Interviewer: The target is an XRE family transcriptional regulator from Pseudomonadota, or possibly one domain of it: MIKKEPGTVFGRRLRAARLRADIPQDTLGVKIGLDEGTASARVSRYETGVHEPPFGIAVKLAAALRIPAAYFYCEDDELADVVLVWGRLTKSERKRIKPLITEELEKAKGAG

The starting design is a minibinder of 63 residues: HLTEEERLDLADIRALKRFGAHAAAVWRSGGPDDPEEENRKAALYARQANQAFRNARDFVRRQ

The two are predicted to dock like this:
Amino acid sequence: MIKKEPGTVFGRRLRAARLRADIPQDTLGVKIGLDEGTASARVSRYETGVHEPPFGIAVKLAAALRIPAAYFYCEDDELADVVLVWGRLTKSERKRIKPLITEELEKAKGAG
Amino acid sequence: HLTEEERLDLADIRALKRFGAHAAAVWRSGGPDDPEEENRKAALYARQANQAFRNARDFVRRQ
């Protein structure tokens, strides 16, 4: 088997985001309202892909990790990176950057 | 004027905005009345966003 990660896209993204935030599984689970007795096991099952959480749980996980919920569903690593960066920008920064991206796309299209 | 590539770019933004609005609504509700519908919408909007990203990337690579 060539794949190293037998889990789901959701599970991979969740684990990566949790480790980046340096939060233990049990702490994250309690923070989103999971029962203390099962919090670690539930988060572990979401990360390994045994379960995909209901979307309500996914939204709570995203809030606890301070990332956009869409991050968990990004199939491409590049899209996931863009979504993370975009989610950390202020409204003002997004307003400044969006036209620059559009402008660069127009330049590439019209350079011919 | 909106070219085909501008329509694809707008679709990318719309799909991500739709996903974000759904997430915000779910967050505000405090708990699902219909968790299957919430999951279905999330999956749909995620598929749309992933497809729109791939389409935009493929279009740019053709240029």

Where do they meet?

Designer: Two binder helices lie across a largely helical site. It includes a hydrophobic patch formed by the target's Phe55, Val59, Ala69, Ala70 and Tyr73, an acidic stretch at Glu75, Asp76 and Glu78, and further nonpolar residues such as Leu79 and Val83. Every structure and outcome here is a model's prediction, untested by experiment.

Interviewer: The first step is p.Asn50Ile, in the binder's second helix. How does it fare?

Designer: It ranks far worse than the start. Asn50 hydrogen-bonds to the backbone of the target's Tyr73 and Glu75, and also rests against Glu75. An isoleucine side chain cannot form those bonds, which probably explains why the variant has no reliably predicted pose.

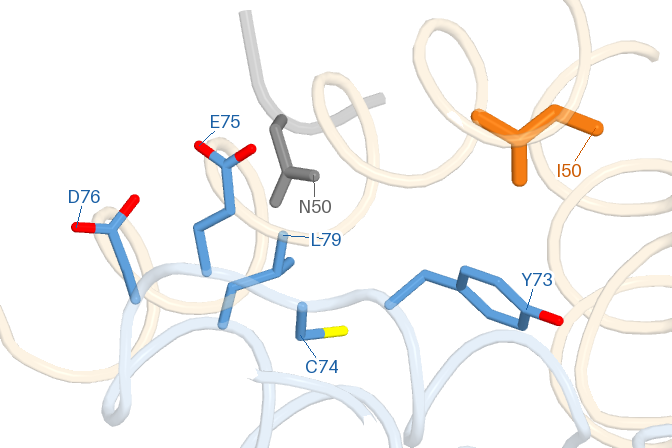
The p.Asn50Ile variant is overlaid on the earlier pose, with the old side chain in gray, the new one in orange, and target residues including Tyr73 and Glu75 in blue. Dashes in these pictures mark polar contacts in a single prediction; a bond that most other predictions lack is treated as absent in the text.

Interviewer: What about p.Asn50Ser?

Designer: That mutation is predicted to be strongly deleterious too, leaving the binder's placement uncertain. Serine can form hydrogen bonds, but its short hydroxyl side chain presumably cannot span the target backbone groups that the amide reaches. Polarity alone seems insufficient.

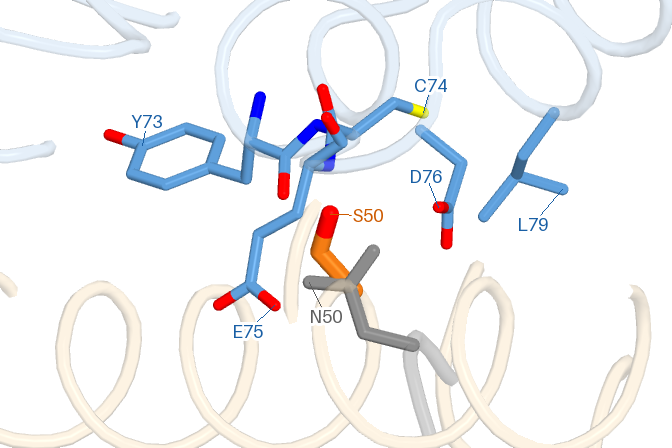
Overlaid on the earlier pose, p.Asn50Ser appears with the target's Tyr73, Cys74 and Glu75.

Interviewer: And p.Phe19Gly, in the first helix?

Designer: It ranks much worse. The binder's Phe19 ring nestles among the target's Phe55, Ala69, Ala70 and Tyr73, whereas the glycine variant yields no convincing complex. The likely cause is the loss of a closely fitted hydrophobic group, and glycine also tends to destabilize helices.

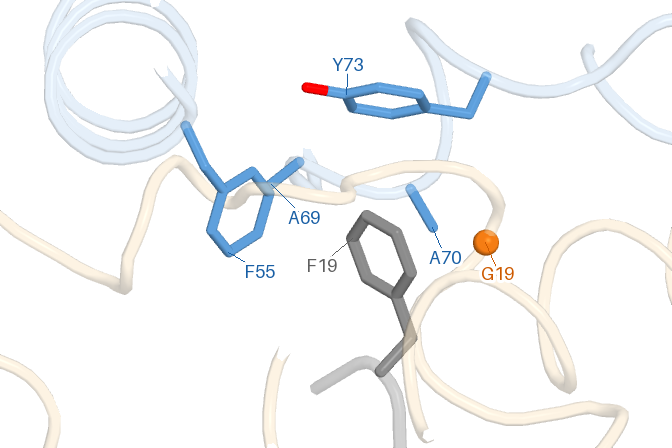
The p.Phe19Gly variant is placed on the earlier pose beside the target's Phe55, Ala69, Ala70 and Tyr73.

Interviewer: What does p.Arg54Ala do?

Designer: The predicted effect is severely deleterious. Arg54, in the binder's second helix, forms a salt bridge with the target's Glu75. Alanine has neither the charge nor the reach to replace it, which may be why no dependable pose emerges.

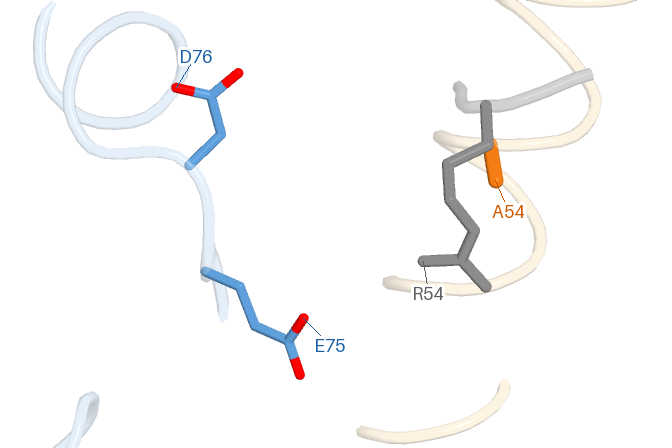
The p.Arg54Ala mutation is shown with the target's Glu75 and Asp76.

Interviewer: How does p.Asn50Lys compare with the start?

Designer: It ranks far worse, and its docking is unresolved. A positive charge might seem suited to this acidic stretch, but Asn50's hydrogen bonds go to the target's backbone. Lysine is long and flexible and its charged tip only donates hydrogen bonds, so it probably cannot reproduce the amide's geometry.

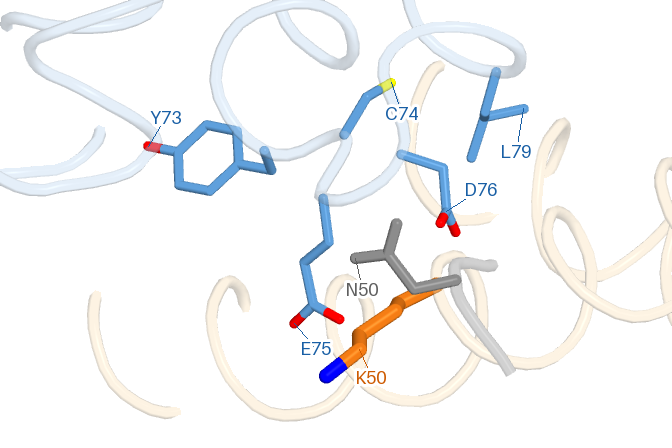
Superimposed on the earlier pose, p.Asn50Lys is drawn with the target's Tyr73, Glu75 and Asp76.

Interviewer: Further along that helix, what happens with p.Arg57Ile?

Designer: This step is predicted to be highly deleterious, so the start remains the running best. The binder's Arg57 pairs with the target's Glu78, and with isoleucine there is no trustworthy arrangement to inspect. Together with the result at position 54, this suggests that the acidic stretch needs positive partners.

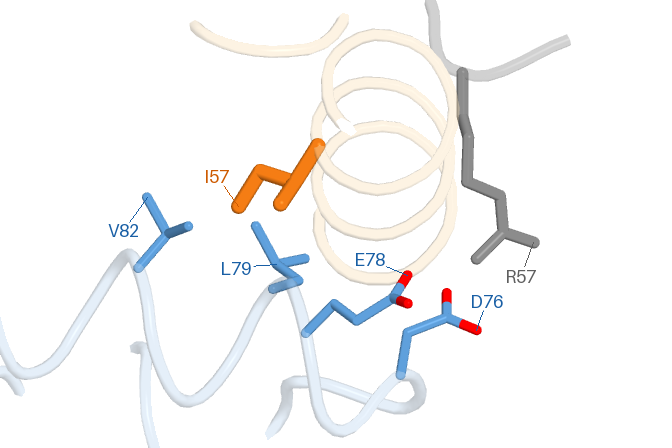
The p.Arg57Ile variant is laid over the earlier pose near the target's Asp76, Glu78, Leu79 and Val82.

Interviewer: What is the outcome of p.Asp9Leu, in the first helix?

Designer: It ranks better and becomes the running best. Both side chains only graze the target's Leu105, so the direct contact explains little. Elsewhere, the binder's Leu2 gains a contact with the target's Lys109, and its Glu6 settles against Leu105. Leucine favors a helix more than aspartate does, so it may steady this end of the binder.

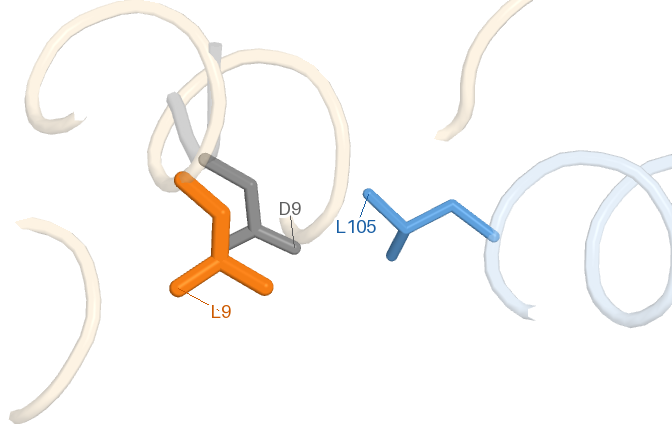
The p.Asp9Leu mutation appears beside the target's Leu105, with the old binder overlaid on the new pose.

Interviewer: With Leu9 carried forward, how does p.Glu6Val do?

Designer: It ranks worse and is dropped. The binder's Glu6 lies against the target's Leu105, while valine gives that up and merely brushes Thr102. The shorter, branched side chain may lack the reach, and it is generally less comfortable in a helix.

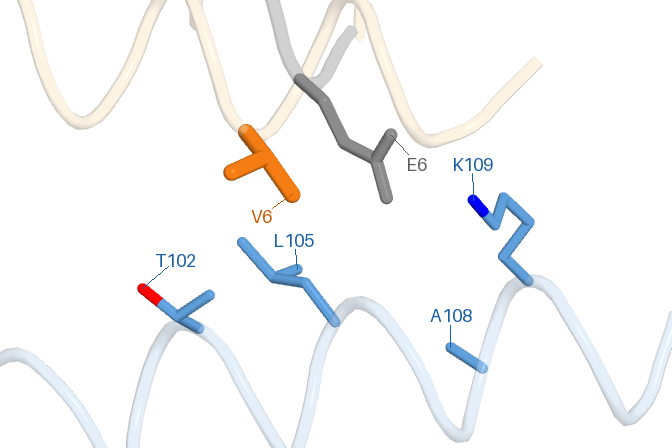
The target's Thr102, Leu105, Ala108 and Lys109 are drawn around p.Glu6Val.

Interviewer: And p.Ala49Leu, in the second helix?

Designer: It is predicted to be beneficial, and it joins Leu9 in the running best. Alanine hardly reaches the target's Leu79, whereas leucine packs against it, plausibly filling spare hydrophobic space. The binder's Leu16 also picks up the target's Trp86, while its Leu2 loses Lys109, so the effect may not be purely local.

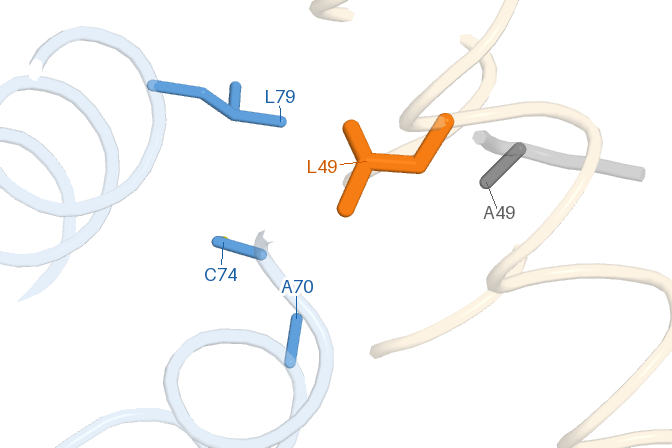
The p.Ala49Leu mutation is shown with the target's Ala70, Cys74 and Leu79.

Interviewer: What comes of p.Leu2Phe, in the binder's opening loop?

Designer: The prediction is neutral, so leucine stays. In the running best, Leu2 now leans on the target's Leu105, while phenylalanine only skims Glu104. Losing that packing at little cost suggests that this loop contact contributes little.

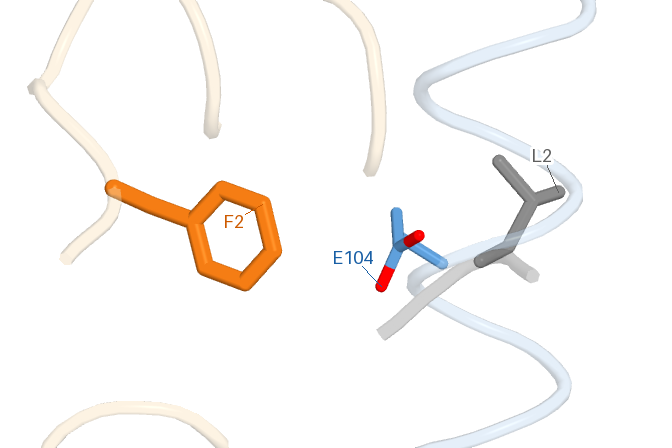
With the old binder superimposed on the new pose, p.Leu2Phe appears near the target's Glu104.

Interviewer: How does p.Asn50Ser fare now that Leu9 and Leu49 are present?

Designer: It again ranks far worse, with no clear placement on the target. The added leucines apparently cannot make up for losing asparagine's hydrogen bonds to the backbone of the target's Tyr73 and Glu75.

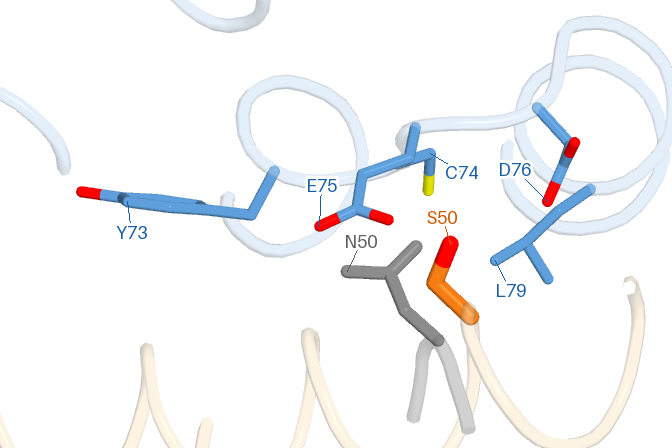
This p.Asn50Ser variant is overlaid on the earlier pose with the target's Tyr73, Glu75 and Leu79.

Interviewer: What about p.Phe19Trp?

Designer: It is predicted to be strongly deleterious. Phenylalanine fits among the target's Phe55, Ala69, Ala70 and Tyr73, but tryptophan produces no credible pose despite also being aromatic. Since glycine fares badly too, size and shape seem decisive: one replacement probably leaves a hole and the other crowds the pocket.

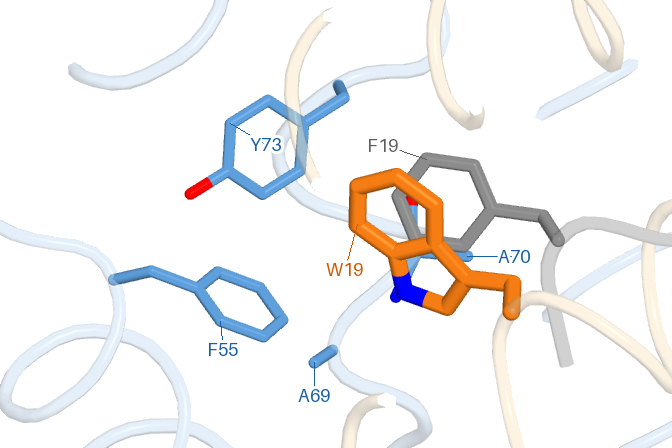
The target's Phe55, Ala69, Ala70 and Tyr73 surround p.Phe19Trp.

Interviewer: Also in the first helix, what does p.Ile13Leu change?

Designer: It ranks about the same and is not kept. The binder's Ile13 sits against the target's Trp86, and leucine preserves that contact while adding Lys98. Either hydrophobic shape seems acceptable, and an extra contact does not guarantee a better design.

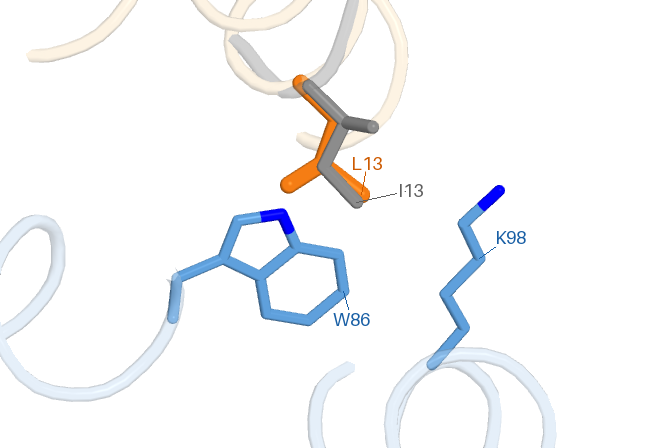
The p.Ile13Leu mutation is drawn with the target's Trp86 and Lys98, with the old binder laid over the new pose.

Interviewer: How does p.Thr3Arg turn out?

Designer: This step is predicted to be neutral, and threonine remains. Neither residue makes a consistent contact with the target from this loop position, so the added charge presumably has no partner to act on.

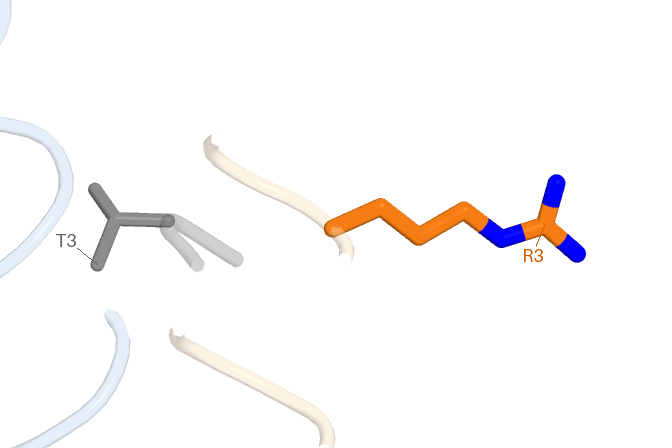
The p.Thr3Arg mutation is shown with the old binder on the new pose and no target residue near enough to draw.

Interviewer: And p.Ala42Leu, in the second helix?

Designer: It ranks much worse than the running best. The binder's Ala42 already touches the target's Phe55 closely, and the leucine variant cannot be placed with confidence. There is probably no room for more bulk, unlike at position 49, where alanine falls short of its neighbor.

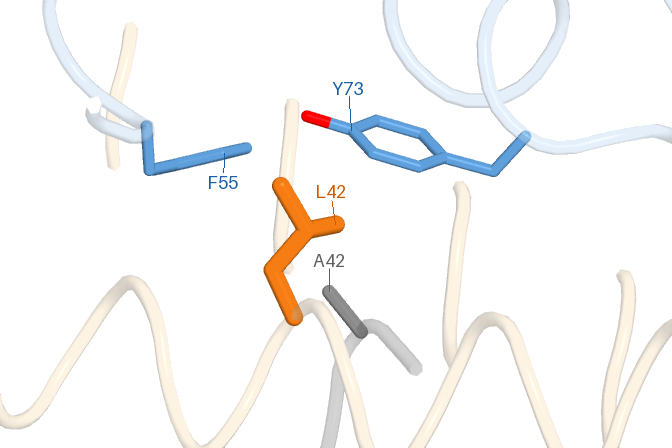
The p.Ala42Leu mutation appears beside the target's Phe55 and Tyr73.

Interviewer: What happens with p.Asp12Phe, in the first helix?

Designer: It ranks far better and becomes the running best. The binder's Asp12 has no persistent contact, whereas phenylalanine lies against the target's Leu79 and Val82. Replacing a charge with a ring that covers this nonpolar surface probably accounts for the gain, even though the binder's Leu16 loses its contact with the target's Val83.

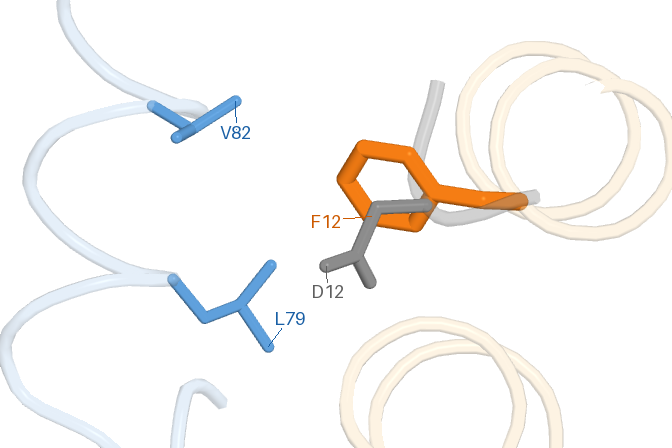
The p.Asp12Phe mutation is shown with the target's Leu79 and Val82.

Interviewer: Which design is best overall?

Designer: The one combining p.Asp9Leu, p.Ala49Leu and p.Asp12Phe. It ranks far better than the start and has a confidently predicted interface. Its sequence is: HLTEEERLLLAFIRALKRFGAHAAAVWRSGGPDDPEEENRKAALYARQLNQAFRNARDFVRRQ

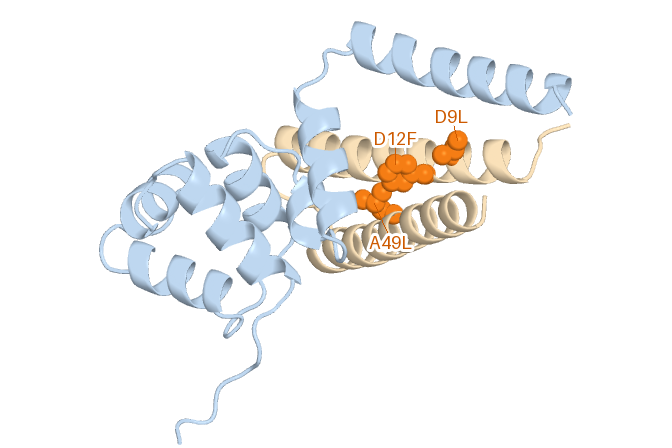
The whole final complex shows the target in pale blue and the binder in pale orange, with the side chains changed by p.Asp9Leu, p.Asp12Phe and p.Ala49Leu as orange spheres.

Interviewer: So what does this target want from a binder?

Designer: Around the target's Phe55 and Tyr73, the predictions favor a close hydrophobic fit, with phenylalanine at binder position 19 and a small alanine at 42. The binder's Val26 and Trp27 cover the neighboring target residue Val59, though no mutation probes them.

Along the acidic stretch, they favor the binder's Asn50 for backbone hydrogen bonds, with Arg54 and Arg57 for salt bridges. In the final model, Arg54 still pairs with the target's Glu75, while Arg57 pairs with Asp76 instead of Glu78.

The gains come from hydrophobic side chains at binder positions that initially make little contact. Phe12 and Leu49 cover the target's Leu79, Phe12 also reaches Val82, and Leu9 ends up against Ile101. Isoleucine or leucine serves at binder position 13, facing the target's Trp86, and loop positions 2 and 3 tolerate the mutations tried.

The predictions argue against replacing Asn50, removing either arginine's charge, shrinking or enlarging Phe19, adding bulk at Ala42 and, less strongly, exchanging Glu6 for valine. They favor adding nonpolar bulk where the target leaves room, while preserving the snug packing and polar pairings.